Antibody variants against a Bacillota ferredoxin domain

A phenylalanine sits on a strand of the target, its aromatic ring standing out among the small side chains on either side of it. The target is a (2Fe-2S) ferredoxin domain-containing protein from Bacillota, and the sequence used here may be just one domain of it.

Target sequence: MKVVVCIGSSCHIKGSRFVVEKLQELISKNNLEDRVELSGTFCIGRCQDGVCVTVDDKFFSVTPETTEDFFQKEVLARL

The binder is an antibody Fv, made of a heavy and a light variable domain.

Starting design: VH: QVQLVQSGAEVKKPGASVKVSCKAFGYIFTDSIIHWVRQAPGQGLEWVGWIMVDVGLTNYAQKFQGRVTMTRDTSISTAYMELSRLRSDDTAVYYCARFLTTEDYLDIWGQGTMVTVSS VL: DIQMTQSPSSVSASVGDRVTIACRASESILDELNWYQQRPGKAPQLLIYAADSLQSGVPSRFSGSGSGTDFTLTINSLQPEDFATYYCQQEWGQYPTFGGGTKLEIK

Structure prediction before any mutation:
Amino acid sequence: MKVVVCIGSSCHIKGSRFVVEKLQELISKNNLEDRVELSGTFCIGRCQDGVCVTVDDKFFSVTPETTEDFFQKEVLARL
Amino acid sequence: QVQLVQSGAEVKKPGASVKVSCKAFGYIFTDSIIHWVRQAPGQGLEWVGWIMVDVGLTNYAQKFQGRVTMTRDTSISTAYMELSRLRSDDTAVYYCARFLTTEDYLDIWGQGTMVTVSS
Amino acid sequence: DIQMTQSPSSVSASVGDRVTIACRASESILDELNWYQQRPGKAPQLLIYAADSLQSGVPSRFSGSGSGTDFTLTINSLQPEDFATYYCQQEWGQYPTFGGGTKLEIK
């Protein structure tokens, strides 16, 4: 499973480093380091109300506050 | 006063490893991504990888995957690039460059570190 | 992987000339294109970001244009210090790629 977080300036303002940090913590806590590849990307031209995140090419808009719910529903539940 | 200062030139034999340092001055180191870019003699610029300083997330060019490791020590504002299993075509100047996540470009470059791989 | 193609690979010009350098991306990168100058024996320096935005401290004789796949760097009224190698670089996607460079030489 490949999770890609936008880390460009637009998404940085929306809290992308906090989303990355939280996802790293959740992946570690669930022992998923060898099943989930976390990486970053720069600008994808999709300015929304949150941080752009893709899971196996499916697009999501995620905030620091919604990251744990997103992880449960779209990462953990889909393994 | 913003600057990146790199470690000195290295001469290595094939099969060895090299670790290049890049110390940041005059800004908040954890606000940046550090890119590593190399340039073989008489050649163009080639991206090696980046490290997101705050969280330690890395991304490497496919060509270097499995041979390069990028790390940082935030307590001394220093980034590192280690390249293993060196071969003669790794001979290059290695640059670190700052990418501020608020600016989306490489605005400050280190002076470069010459790595020579010869038998 | 986004390939950047620069042309020409070298150009000879005189002080006072106007020079244009082209950069083409293998796919649309919108305006996520930067230009760097590298003088011999020195690190690259940023000239232009976001295709057409001049970095602070860069002389106004430098300008950039383009969007999508086709970009140009223009140097009006060349000065002796402008004889260097110029690189384009894209900031689209997971990692940057550089053009092959354009060496600007004294005629």

All structures here are computed predictions, and every outcome is judged from the modelled interface rather than measured. Binder residues carry the prefix H: or L: for the heavy or light chain, and target residues carry none. Numbering runs sequentially along each chain and follows no antibody scheme. Each round makes a swap in the parent, the best design so far, and compares the two.

Round 1 is L:Glu91→Met, in CDR-L3. The starting design cannot be placed reliably on the target, so the glutamate has no contacts to report. Set against the parent, the variant is predicted to bind far better, and it becomes the new parent. The complex now has a well-defined arrangement, with the methionine lying against the target's Phe42. The likely reason is that a carboxylate is costly to strip of water beside an aromatic ring, whereas a flexible, nonpolar side chain can settle against it.

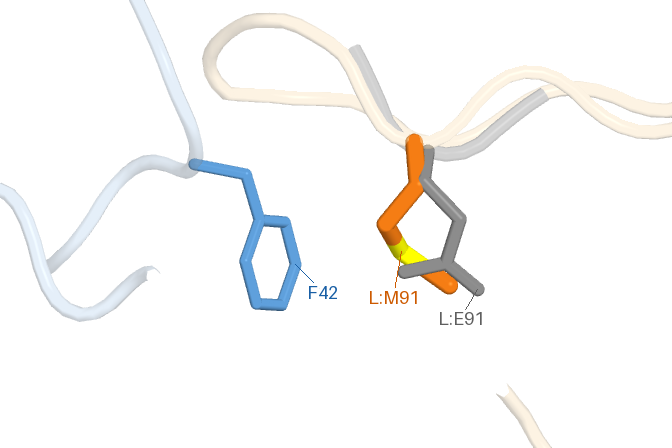
L:Glu91→Met is shown beside target Phe42, with the old side chain in gray, the new one in orange and the target in blue. In every panel, a dashed line is a polar contact in that particular model; the text counts only contacts that most of the models share.

Round 2 makes the swap H:Phe99→Trp in CDR-H3, where the binder's phenylalanine also rests on Phe42. The model expects binding to hold, and the parent stays. The tryptophan keeps that contact and extends to Ile7 and Gly8 in a target loop. Covering more of the target from this position brings no evident benefit.

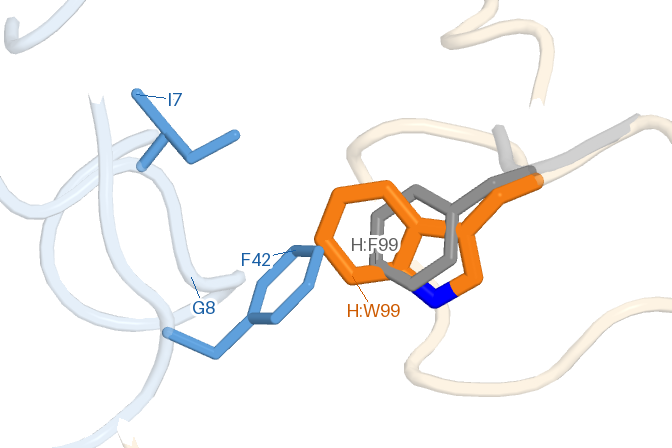
H:Phe99→Trp is shown with target Ile7, Gly8 and Phe42.

Round 3 tries H:Ile33→Phe, at a CDR-H1 residue that leans on the target's Ile7. In the prediction, the variant performs on par with the parent and is set aside. The ring meets Ile7 as the branched side chain does, which suggests that either hydrophobic shape serves for this contact.

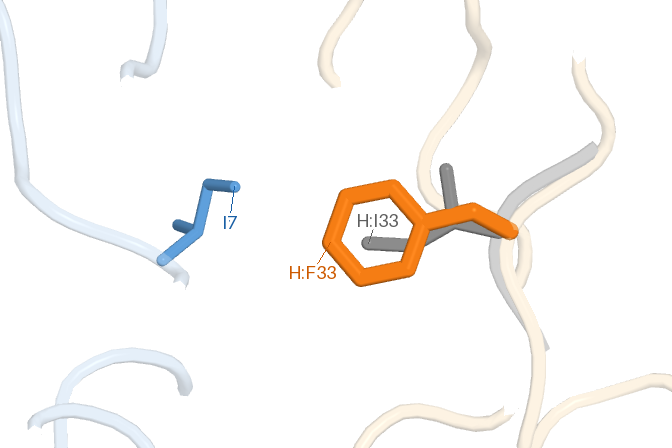
H:Ile33→Phe is shown with target Ile7.

Round 4 is H:Asn59→Tyr, in CDR-H2, where the asparagine only grazes Ser39 and Gly40 on the target strand. Predicted engagement with the target fades, so the asparagine is kept. The tyrosine merely brushes Ser39, but contacts shift elsewhere. H:Asp31 gains a salt bridge with Arg17, H:Ile33 reaches Phe42 and H:Met52 reaches Ile7, while L:Pro96 parts from Phe42. The bulky ring may nudge the Fv into a poorer overall fit, though the contacts alone do not explain the decline.

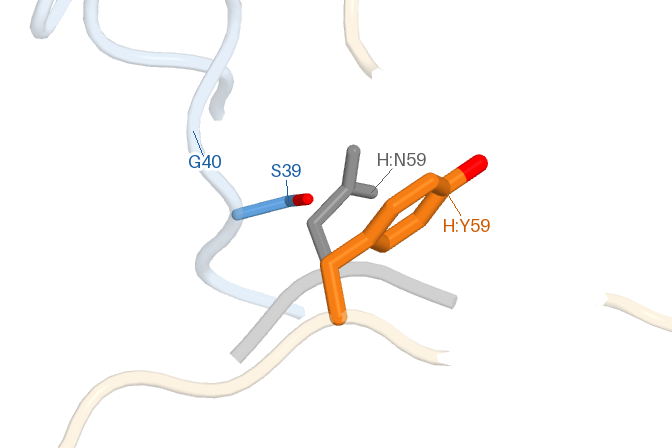
H:Asn59→Tyr is shown with target Ser39 and Gly40.

Round 5 makes L:Gln94→Trp in CDR-L3. The glutamine lies against Val4 and Thr41, forms a hydrogen bond to Ser39 and has a backbone hydrogen bond with Thr41. The predicted effect is that binding gets far weaker, and the parent stands. The model no longer settles on a placement for the Fv. A slim amide suits this run of hydroxyl groups and backbone, and a large, rigid indole probably can neither fit the same space nor reproduce the bonding.

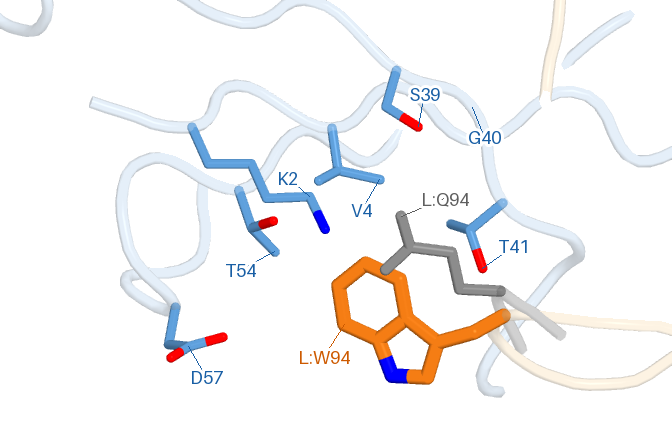
L:Gln94→Trp is shown among target residues that include Val4, Ser39, Gly40 and Thr41.

Round 6 tests H:Leu57→Lys in CDR-H2. The leucine touches Val20 on a target helix as well as Leu38 and Ser39 on the strand. Compared with the parent, the variant's computed binding is far inferior, and the swap is dropped. Here too, no dependable complex emerges. Leucine appears to fill a largely nonpolar patch between helix and strand, where lysine would have to bury a charge without a partner.

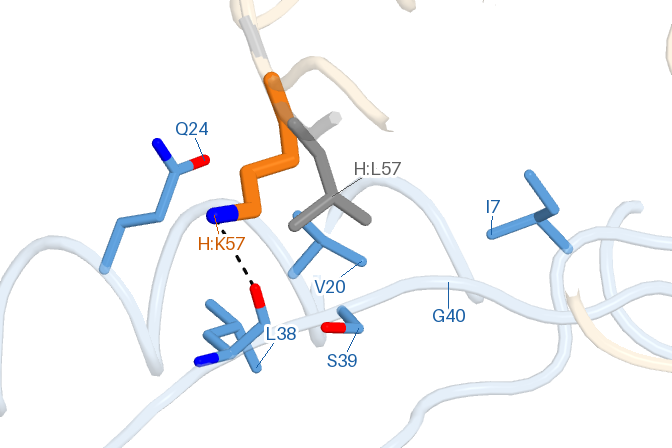
H:Leu57→Lys is shown among target residues that include Val20, Gln24, Leu38 and Ser39.

Round 7 moves one residue along to H:Thr58→Ser, where the threonine makes only glancing contact with Leu38 and Ser39. Binding is expected to hold, and the parent is unchanged. The serine has no consistent contact with the target, while H:Met52 comes to rest on Ile7. The threonine's methyl group seems to matter little at this margin of the site.

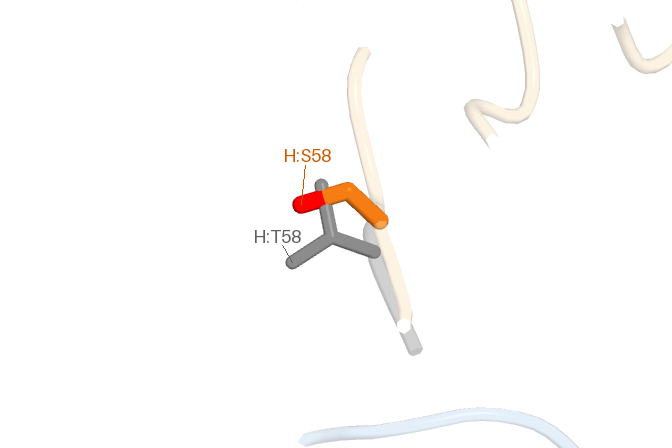
H:Thr58→Ser is shown with no target residue near enough to be drawn.

Round 8 is H:Thr101→Tyr, in CDR-H3, where the threonine sits against the target's His12. The variant performs better than the parent in the model and takes its place. The tyrosine keeps His12 and also lies against Arg17. That arginine gains a backbone hydrogen bond with H:Thr30 and a salt bridge with H:Asp31. In addition, H:Met52 meets Ile7, while H:Val55 loses touch with Val20. Aromatic rings pair well with the flat groups of histidine and arginine, so the tyrosine plausibly helps by spanning both, and perhaps by steadying Arg17 near CDR-H1.

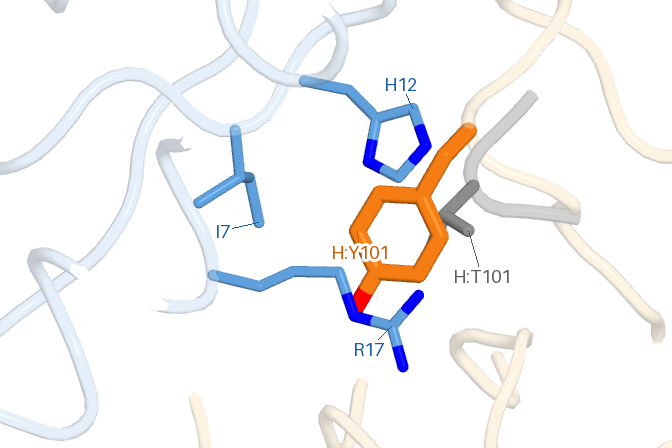
H:Thr101→Tyr is shown with target Ile7, His12 and Arg17.

Round 9 tries L:Asp52→Ser, at a CDR-L2 position with no lasting target contact. Modelled engagement remains steady, and the swap is not carried forward. The serine finds no regular partner either, so the charge at this position probably has little bearing on the interface.

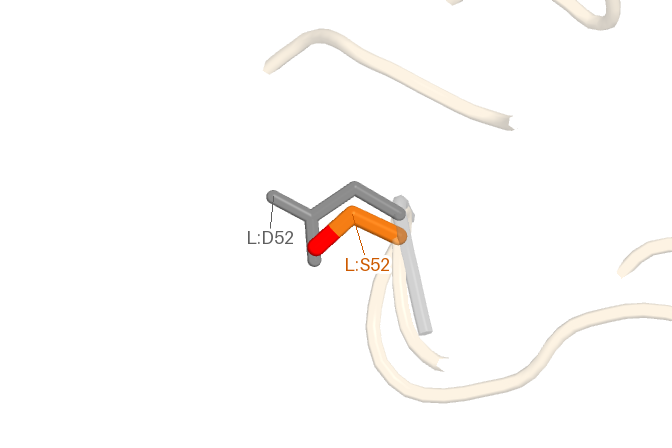
L:Asp52→Ser is shown with no target residue in drawing range.

Round 10 returns to CDR-H3 with H:Phe99→Asn, replacing the ring that rests on Phe42. The computed effect is that binding gets stronger, and this variant becomes the parent. The asparagine hardly reaches Phe42. Elsewhere H:Val55 regains Val20, H:Asp31 loses its salt bridge with Arg17, and L:Glu32 loses contact with Cys43. These changes offer no clear explanation. Since tryptophan is neutral here in an earlier parent and asparagine is favorable, a ring seems unnecessary at this position. The smaller residue may let neighboring loops settle differently, but that is conjecture.

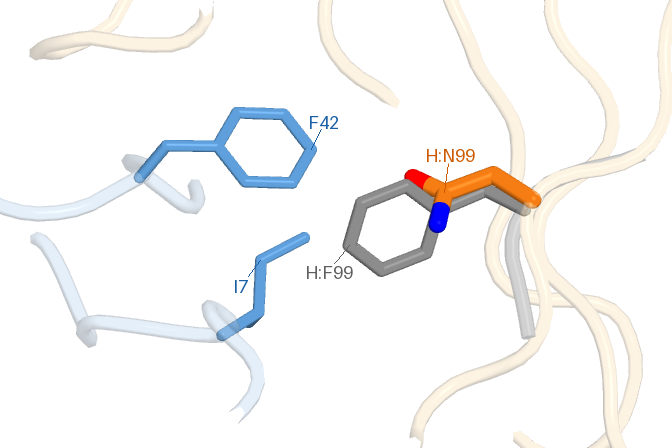
H:Phe99→Asn is shown with target Ile7 and Phe42.

Round 11 makes L:Trp92→Gln in CDR-L3, where the tryptophan spreads over Cys43, Ile44 and Gly45, the loop that follows Phe42. In predicted binding, variant and parent are indistinguishable, so the tryptophan stays. The glutamine touches only Ile44. The indole's wider coverage apparently adds little, a reminder that a large footprint need not mean a large contribution.

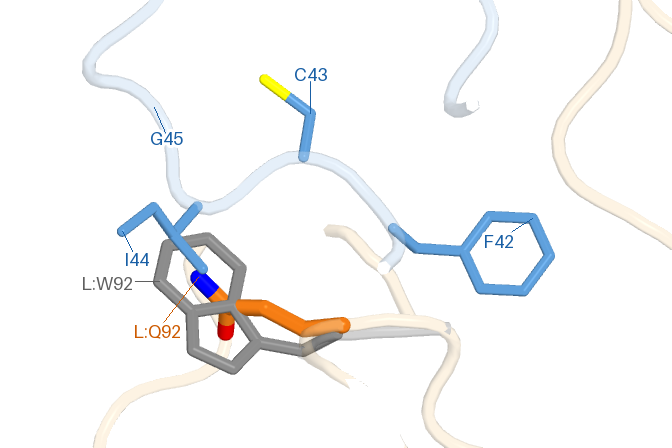
L:Trp92→Gln is shown with target Phe42, Cys43, Ile44 and Gly45.

Round 12 is H:Glu103→Ser, at a CDR-H3 residue that just skims the target's Ser9. The model expects binding to stay level, and the parent is retained. The serine skims Ser9 in its turn, which suggests that neither the length nor the charge of the glutamate is put to much use.

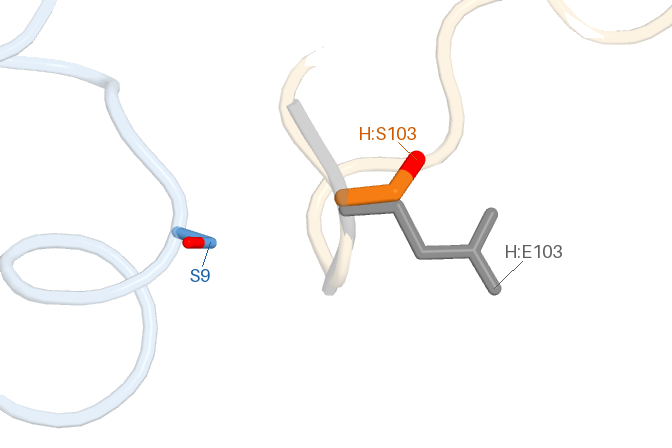
H:Glu103→Ser is shown with target Ser9.

Round 13 tests L:Met91→Leu, exchanging the CDR-L3 methionine that lies against Phe42. The variant is predicted to perform on par with the parent, and methionine remains. Leucine lies against the same ring. Taken with the much poorer showing of glutamate, this points to a need for nonpolar surface here, with no special role for the sulfur.

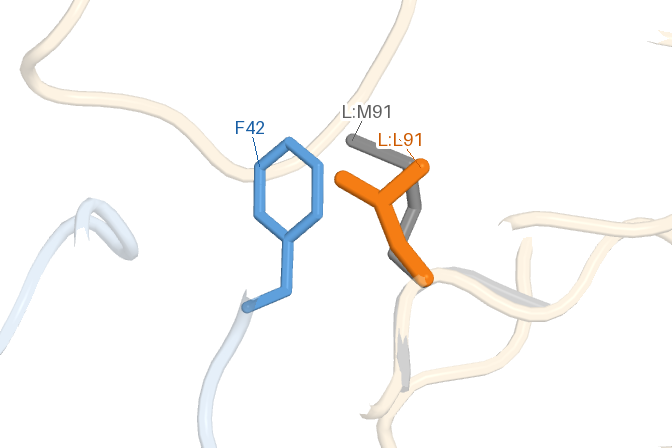
L:Met91→Leu is shown with target Phe42.

Round 14 makes H:Val55→Ser in CDR-H2. The valine presses on Val20 and Glu21 of the target helix and makes a backbone hydrogen bond to Gln24. Engagement is expected to remain steady, and the parent carries on. The serine gives up the packing but keeps the hydrogen bond, and H:Asp31 recovers its salt bridge with Arg17. Either the valine's packing is worth little or the salt bridge makes up for it, and this variant cannot separate the two.

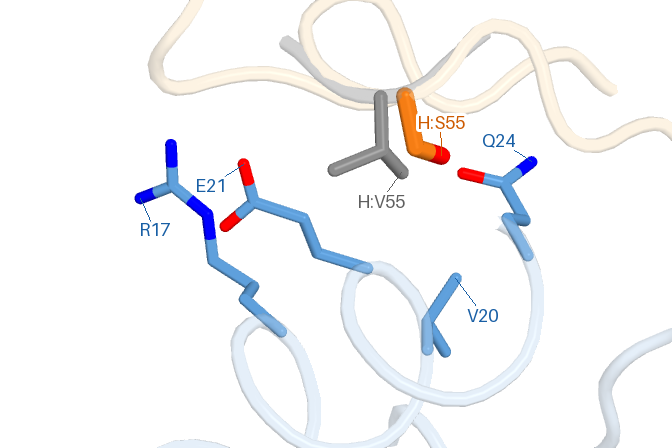
H:Val55→Ser is shown with target Arg17, Val20, Glu21 and Gln24.

Round 15 is L:Pro96→Asn, at another CDR-L3 residue in contact with Phe42. Predicted binding gets neither stronger nor weaker, and the proline is kept. The asparagine also rests against Phe42, so this side of the ring seems to accept a small polar neighbor, and the loop does not appear to depend on proline's rigidity.

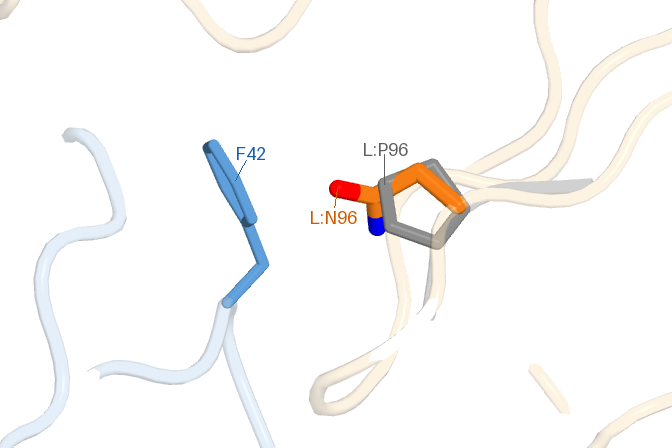
L:Pro96→Asn is shown with target Phe42.

The best design of the series is the parent from round 10, carrying L:Glu91→Met + H:Thr101→Tyr + H:Phe99→Asn. It is predicted to bind far better than the starting design, and its interface is modelled with confidence.

Final design: VH: QVQLVQSGAEVKKPGASVKVSCKAFGYIFTDSIIHWVRQAPGQGLEWVGWIMVDVGLTNYAQKFQGRVTMTRDTSISTAYMELSRLRSDDTAVYYCARNLYTEDYLDIWGQGTMVTVSS VL: DIQMTQSPSSVSASVGDRVTIACRASESILDELNWYQQRPGKAPQLLIYAADSLQSGVPSRFSGSGSGTDFTLTINSLQPEDFATYYCQQMWGQYPTFGGGTKLEIK

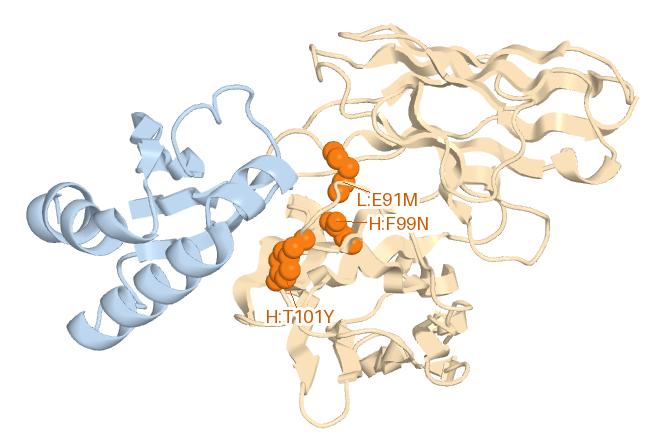
The whole final complex is shown with the target in pale blue, the binder in pale orange and the side chains that differ from the start as orange spheres.

The predictions favor a binder that surrounds the target's Phe42 with both chains. In the final design, H:Ile33, H:His35, H:Trp50, L:Met91 and L:Pro96 all meet this ring. The clearest preference is at L:91, where methionine or leucine serves and glutamate is best avoided. More aromatic bulk is not automatically useful, since asparagine is favored over phenylalanine at H:99 and tryptophan brings no gain there.

Along the strand leading to Phe42, the predictions favor a slim hydrogen-bonding glutamine at L:94, facing Ser39 and Thr41, and a nonpolar leucine at H:57, against Val20 and Leu38. A bulky tryptophan at the former or a charged lysine at the latter costs the modelled complex its defined arrangement, and tyrosine at H:59 is a lesser setback. Toward His12 and Arg17, the aromatic reach of tyrosine at H:101 is preferred to threonine.

The final model also shows L:Gly93 bonding through its backbone to Thr41, Phe42 and Cys43, H:Asp54 forming a salt bridge with Arg17, and H:Asp104 hydrogen-bonding to Ser9. Like H:His35 and H:Trp50, these residues are never swapped, so their importance is untested. The positions H:33, H:55, H:58, H:103, L:52, L:92 and L:96 each tolerate the one alternative tried. Above all, the predictions favor a nonpolar partner for Phe42 at L:91, an aromatic ring at H:101, and a fit along the strand that is free of buried charge and excess bulk.